Biochemist: Which surface does the nanobody cover on our target, a MoaD/ThiS family protein from an Elusimicrobiota bacterium?
The target is: MPQVLVKLYTTLRHRFNKSQLWIEARDADELVLRVVEAGGPGMAQVLLGEDGVVRNEFLLTLDSEILDRKALKKVQLKEGNVLHIFPPISGG
The starting nanobody is: QVQLVESGGGLVQAGGSLRLSCAASGFTSSIEFMAWYRQAPGKEREWVAAITVKKGSTKYADSVKGRFTISRDNAKNTVYLQMNSLKPEDTAVYYCYVVADDGYWGQGTQVTVSA

Computed backbone of the complex, before any changes:
């Protein structure tokens, strides 16, 4: 199971009280779900829309490639990948 | 000290074009990611176009795809947004967003598209 470094910004950084997480996942869809699990109650409503897809406001990058939030299952992960989650806005 | 300065906004008729610039200075860490967001009155700020520094990967919001182009200067401290075929719906304050060690916002530049 690949271990991926997830870098967090603004709102997510505050919710996790961390700037990064280490998450094991085989694809980007699974990775997002494990980030939701790690964030605890209410994180699904923050990160995911009604359809279970990452909200349109967020941008995700994997090793300098911008991901299609609607096709995360097609994105296979490798050991040492770095995923960034950029939320829309927060203070600071 | 990090500074982002947007310019190039203004008033334009529908069908017209504008080119926005965002000059970045004061960064001590490598820039990883640059993007343009916009915010219309009474609406949430939304991303419009993004580009990664290392691989040059680009992505556009569906509402602007085919009309807007994001690009970077070869010196890699300035990001541009070429906006063609502008519509009244594109009226907003446009913000530069640049990520290095953290994410940083510009002050915004007004774009107004008249019918």
């Amino acid at each position: 199971m690949p271990q991926v470094l997830v870098k967090l910004y603004t709102t997510l950084r505050h919710r996790f009280n961390k700037s990064q997480l280490w998450i094991e996942a085989r694809d980007a869809d699974e990775l997002v779900l494990r980030v939701v699990e790690a964030g605890g109650p209410g994180m699904a409503q923050v990160l995911l829309g009604e359809d279970g897809v990452v909200r349109n406001e967020f941008l995700l990058t994997l090793d300098s490639e911008i991901l299609d939030r609607k096709a995360l299952k097609k994105v296979q992960l490798k050991e040492g990948n770095v995923l960034h989650i950029f939320p829309p806005i927060s203070g600071g | 000290q990090v500074q982002l300065v947007e310019s190039g906004g203004g008033l334009v008729q529908a069908g017209g074009s504008l080119r926005l610039s965002c000059a970045a200075s004061g960064f001590t860490s490598s820039i990883e990611f640059m993007a343009w967001y916009r915010q219309a009155p009474g609406k949430e700020r939304e991303w419009v176009a993004a580009i990664t520094v290392k691989k040059g990967s680009t992505k556009y919001a569906d509402s602007v795809k085919g009309r807007f182009t994001i690009s970077r200067d070869n010196a890699k401290n300035t990001v541009y947004l070429q906006m063609n075929s502008l519509k009244p719906e594109d009226t907003a304050v446009y913000y530069c967003y640049v990520v290095a060690d953290d994410g940083y916002w510009g002050q915004g530049t007004q774009v107004t598209v008249s019918a």

Structural biologist: It covers a strand face bearing L59, T61 and F86, the loop from D63 to I66, the C-terminal tail, and a patch around Y9 and R13. Numbering is sequential along each chain, rather than by an antibody scheme. All structures and binding effects here are model predictions, and experiments might disagree.

Biochemist: The first trial makes I51L, K59Q and Y97F in the binder. K59 rests against target I66, while I51 grazes I66 and Y97 grazes F86. What happens to binding?

Structural biologist: It is predicted to weaken. No reliable pose emerges, so the cause is unclear. The starting design remains the template, our best so far.

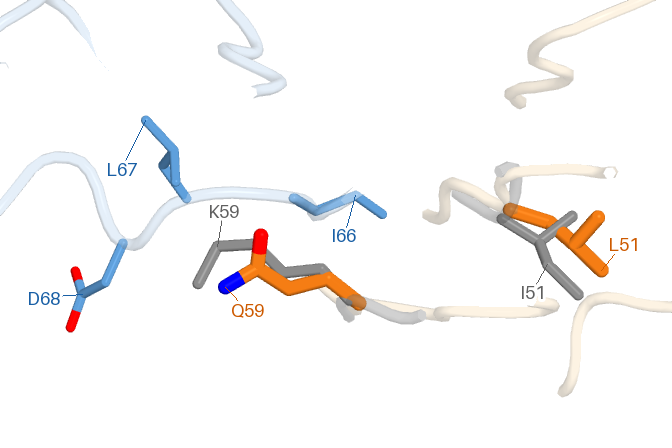
K59Q and I51L near target I66, L67 and D68, with old side chains gray, new ones orange and target residues blue. Dashes in these pictures mark polar contacts in a single prediction; the text goes by what most predictions agree on, which may be fewer bonds.

Biochemist: Next come F33V, K55R and K59R. Binder F33 lies against target L59, T61 and F86, K55 grips D63 through E65, and K59 meets I66. Stronger, weaker or no change?

Structural biologist: Weaker, by prediction. R59 reaches further along the target, but R55 loses E65 and V33 keeps only F86. Those losses may outweigh the gain.

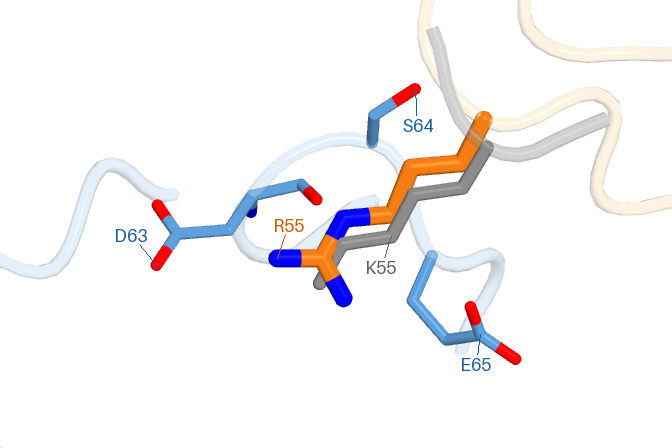
K55R beside target D63, S64 and E65.

Biochemist: Take F33L, V99P and G103I. F33 covers that strand face, V99 contacts target Y9 and F86, and G103 skims Y9. Is binding increased, decreased or unchanged?

Structural biologist: Increased, in the model, so this becomes the template. L33 retains F86, P99 keeps both aromatic partners, and I103 reaches T10 and P87. The pose shifts: binder E32 meets H84, Y37 meets I89, and D101 makes a backbone hydrogen bond with R13, replacing D102's salt bridge. Added nonpolar contact may help, though no replacement can be credited alone.

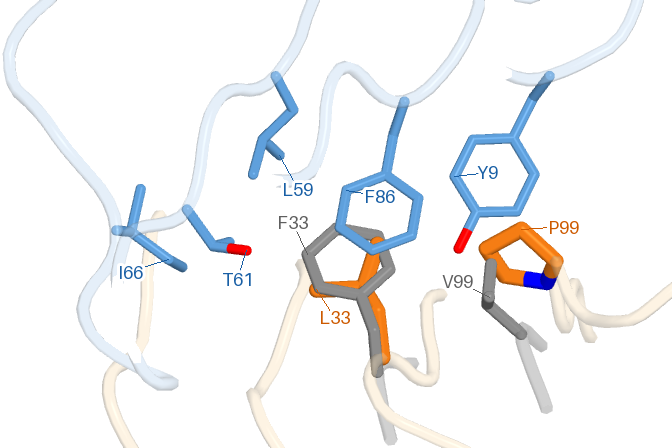
F33L and V99P with target Y9, L59, T61, I66 and F86.

Biochemist: How do K54Q, P99L and I103P affect the favourability of binding? Binder K54 has a backbone hydrogen bond with target S64, P99 touches Y9 and F86, and I103 touches T10 and P87.

Structural biologist: The computed favourability goes down. L99 keeps its partners and D102 regains its salt bridge, but Q54 only brushes S64 and P103 loses P87, perhaps loosening both loops' hold.

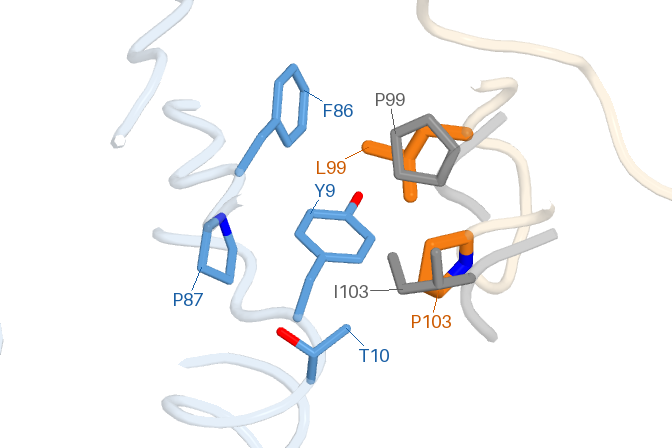
P99L and I103P with target Y9, T10, F86 and P87.

Biochemist: Do we lose affinity with T52D, S57F and D102Q? Binder T52 hydrogen-bonds to target S64, S57 to the I66 backbone, and D102 has no steady partner.

Structural biologist: Yes, predicted affinity falls sharply, with no dependable pose. Plausibly, charge and bulk fit poorly where small hydroxyl side chains meet the target loop.

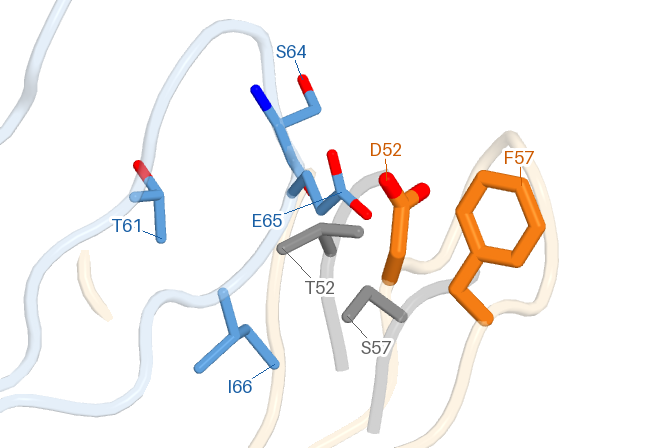
T52D and S57F near target T61, S64, E65 and I66.

Biochemist: What follows from E32N, L33S and D101H? Binder E32 contacts target S64, H84 and F86, L33 leans on F86, and D101 has its backbone bond with R13.

Structural biologist: Modelled binding becomes much weaker. H101 keeps that bond and N32 hydrogen-bonds to H84, but S33 hardly reaches L59 or F86. Losing nonpolar cover or acidic charges could each contribute.

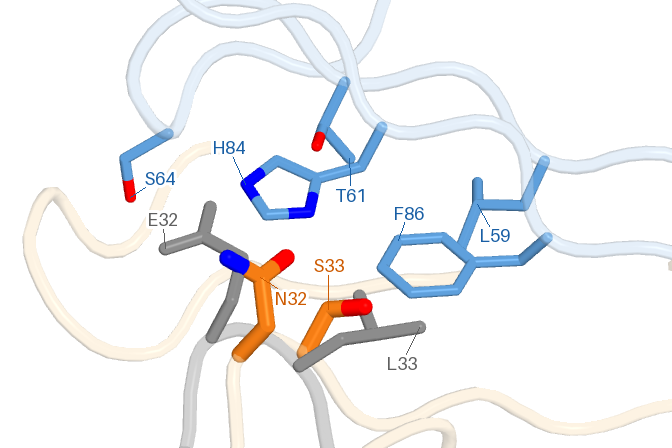
E32N and L33S with target L59, T61, S64, H84 and F86.

Biochemist: Where would you sort K55T? The binder's lysine hydrogen-bonds with target D63 and S64 and lies along E65.

Structural biologist: Among the predicted weaker binders. Threonine keeps only a bond to the S64 backbone, the pose moves, and neighbouring T52 and K54 lose bonds to S64. Lysine's reach and charge probably suit this acidic loop, although the earlier arginine variant suggests charge may not suffice.

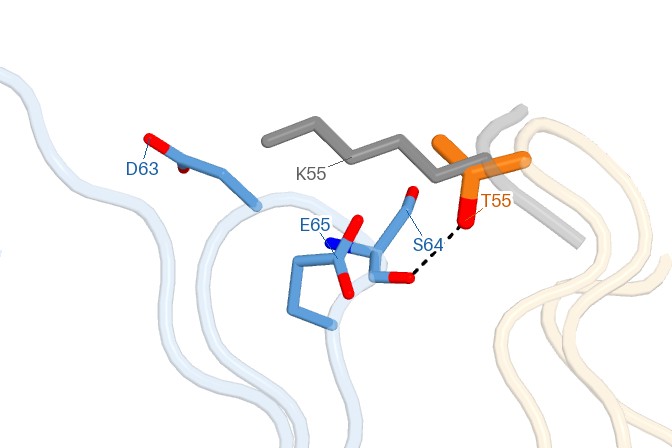
K55T beside target D63, S64 and E65.

Biochemist: How would you classify Y97M? This binder tyrosine just grazes target P87.

Structural biologist: Predicted binding is increased, and Y97M joins the template. Methionine makes no steady target contact, so the contacts don't explain the gain.

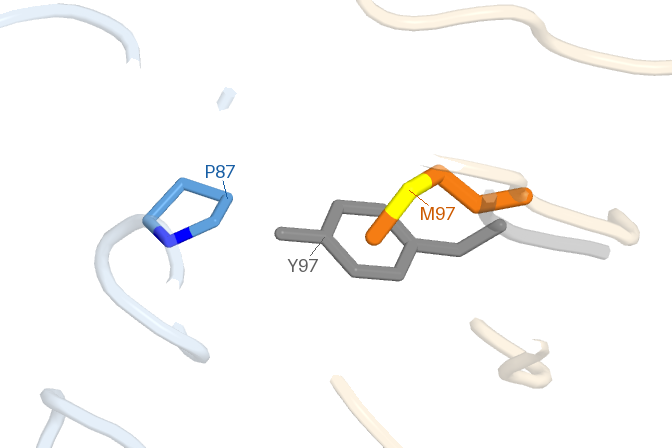
Y97M near target P87.

Biochemist: Now E32N, T58I and A100S. Binder E32 sits against target H84, T58 brushes I66, and A100 skims Y9 and R13. How does favourability respond?

Structural biologist: It drops steeply in the prediction. N32 loses H84, and in a shifted pose T52, K54 and K55 give up hydrogen bonds to the target loop. That may matter, but the replacements' effects are entangled.

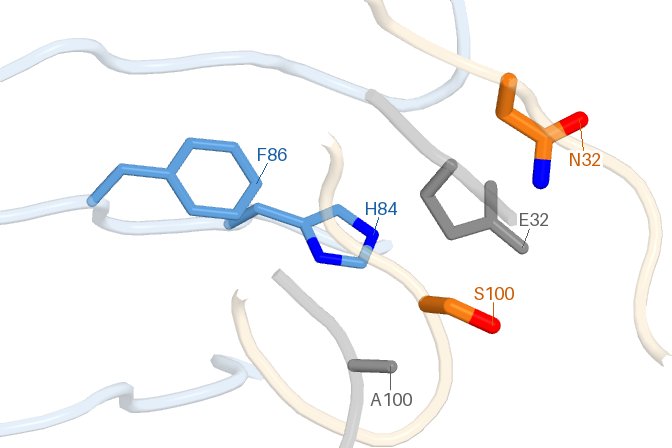
A100S and E32N with target H84 and F86.

Biochemist: Does K59G cost affinity? That binder lysine lies against target I66.

Structural biologist: Yes, expected affinity falls. Glycine scarcely touches I66, and the binder resettles, gaining a salt bridge from K55 to E65 but losing bonds to S64. The lysine's hydrocarbon stem may brace the pose.

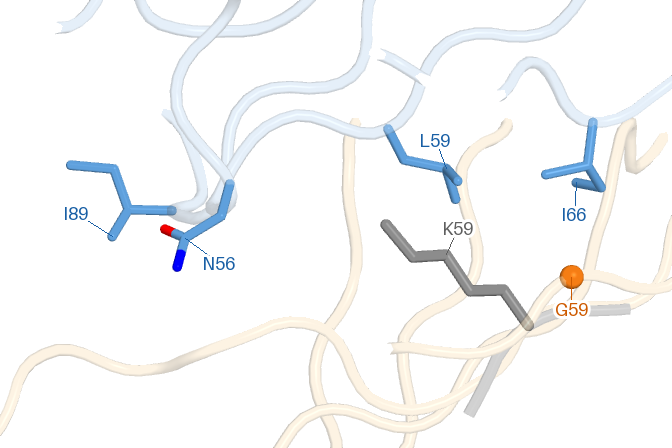
K59G with target N56, L59, I66 and I89.

Biochemist: What does T58I do alone? The binder's threonine only brushes target I66.

Structural biologist: Predicted binding becomes much weaker. Isoleucine touches I66 just as lightly, and binder L33 loses its contact with target L59. That hardly explains so large a drop; perhaps the threonine hydroxyl supports the binder's own structure.

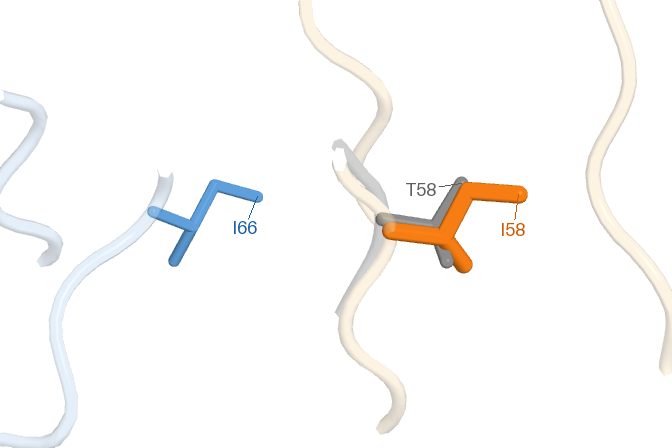
T58I near target I66.

Biochemist: Which bin takes K55G, S57T and I103G? Binder K55 holds target D63 through E65, S57 touches E65 and bonds to the I66 backbone, and I103 contacts T10.

Structural biologist: Much weaker, as computed, and without a trustworthy pose. The glycines remove contacting side chains, while threonine's extra methyl might crowd the target loop.

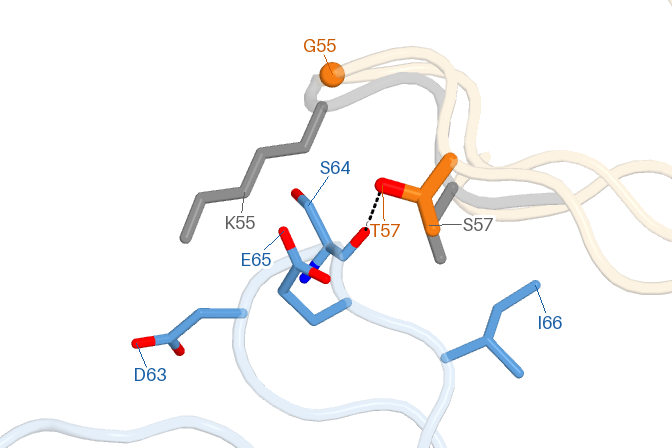
S57T and K55G beside target D63, S64, E65 and I66.

Biochemist: And how do you class K55N, S57V and P99I? K55 and S57 hold that same loop, while P99 rests on target Y9 and F86.

Structural biologist: Predicted binding is greatly decreased, again with no credible pose. Valine lacks serine's hydroxyl and asparagine lacks lysine's reach, either of which could undermine the grip.

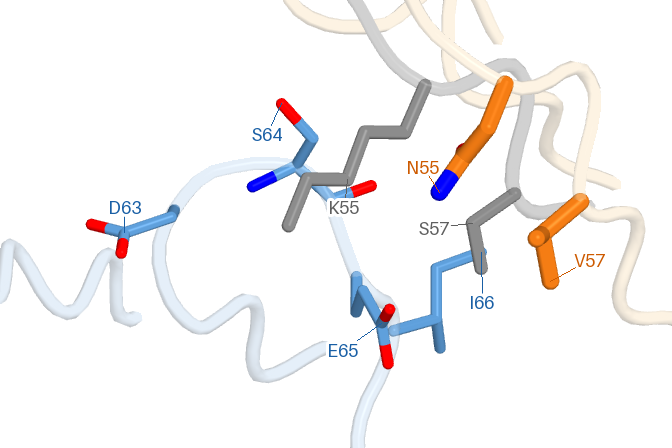
K55N and S57V beside target D63, S64, E65 and I66.

Biochemist: Does A100S alone alter favourability? The binder's alanine lightly touches target Y9 and R13.

Structural biologist: It is essentially unaffected in the model, and the template keeps alanine. Serine makes the same glancing contacts, so either small residue seems to fit.

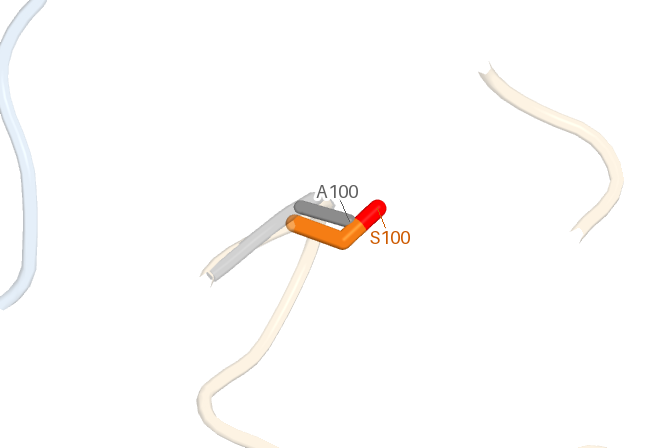
A100S, with no target residue close enough to be drawn.

Biochemist: Would E32H lose us affinity? The binder's glutamate sits against target H84.

Structural biologist: Yes, predicted affinity falls a long way. Histidine still contacts H84, so touching it is apparently insufficient. Glutamate's negative charge may suit that neighbour better.

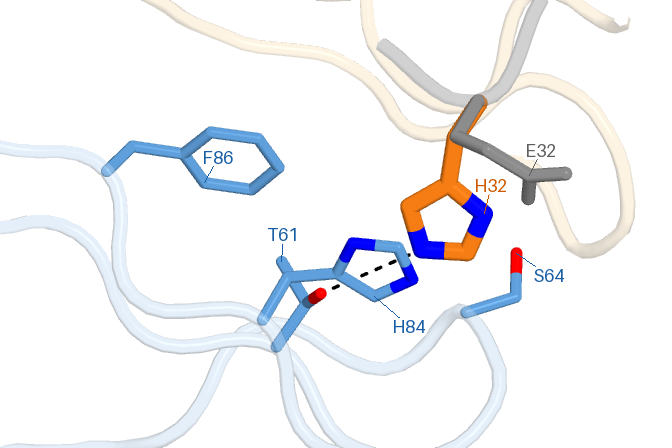
E32H with target T61, S64, H84 and F86.

Biochemist: And what is the consequence of E32N by itself, replacing that same partner of target H84?

Structural biologist: Computed binding becomes much weaker, and no convincing pose appears. Asparagine is shorter and neutral, again suggesting a role for glutamate's charge or reach. Both this replacement and T58I could therefore account for the drop when they were combined with A100S.

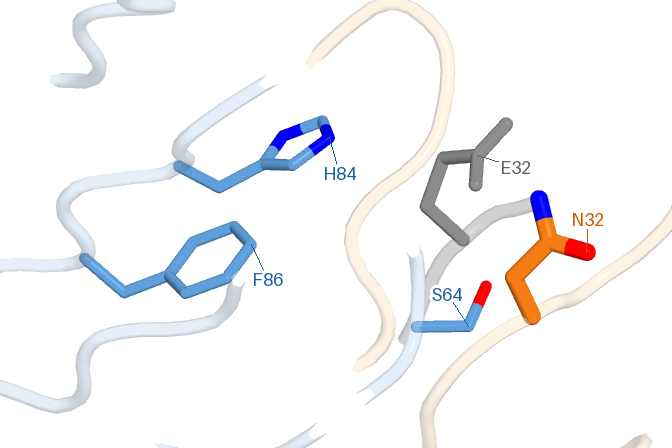
E32N with target S64, H84 and F86.

Biochemist: Which design is best overall?

Structural biologist: The template carrying F33L, Y97M, V99P and G103I. It is predicted to bind far better than the start, with moderate confidence in its interface.
Its sequence is: QVQLVESGGGLVQAGGSLRLSCAASGFTSSIELMAWYRQAPGKEREWVAAITVKKGSTKYADSVKGRFTISRDNAKNTVYLQMNSLKPEDTAVYYCMVPADDIYWGQGTQVTVSA

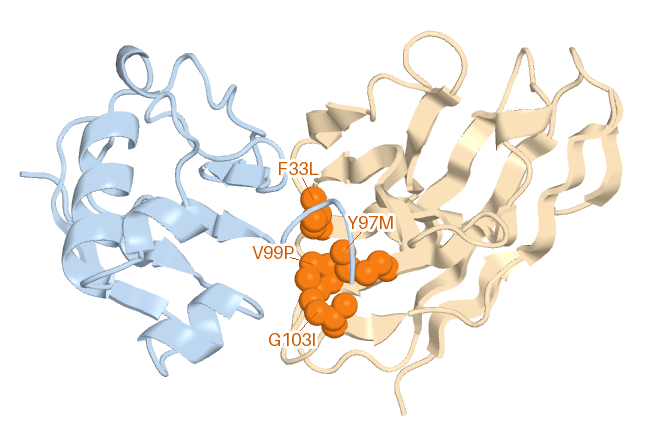
The final complex, with the target pale blue, the binder pale orange and side chains differing from the start as orange spheres.

Biochemist: So what does this target want from a binder?

Structural biologist: The predictions favor a polar grip on the target loop from D63 to I66, with small hydroxyl residues at binder positions 52 and 57, a backbone bond from K54, and lysines at 55 and 59. They favor glutamate at 32 against target H84, and nonpolar contacts from L33 to L59 and F86, P99 to Y9 and F86, I103 to T10, and Y37 to I89. Binder D101 adds a backbone bond with R13. Methionine at 97 and threonine at 58 are preferred for unclear reasons, while 100 accepts alanine or serine.

They argue against shortening either lysine at 55 or 59, putting histidine or asparagine at 32, and using isoleucine at 58. Charge at 52, larger side chains at 57 and serine at 33 also look unfavourable, though those appear only in combinations.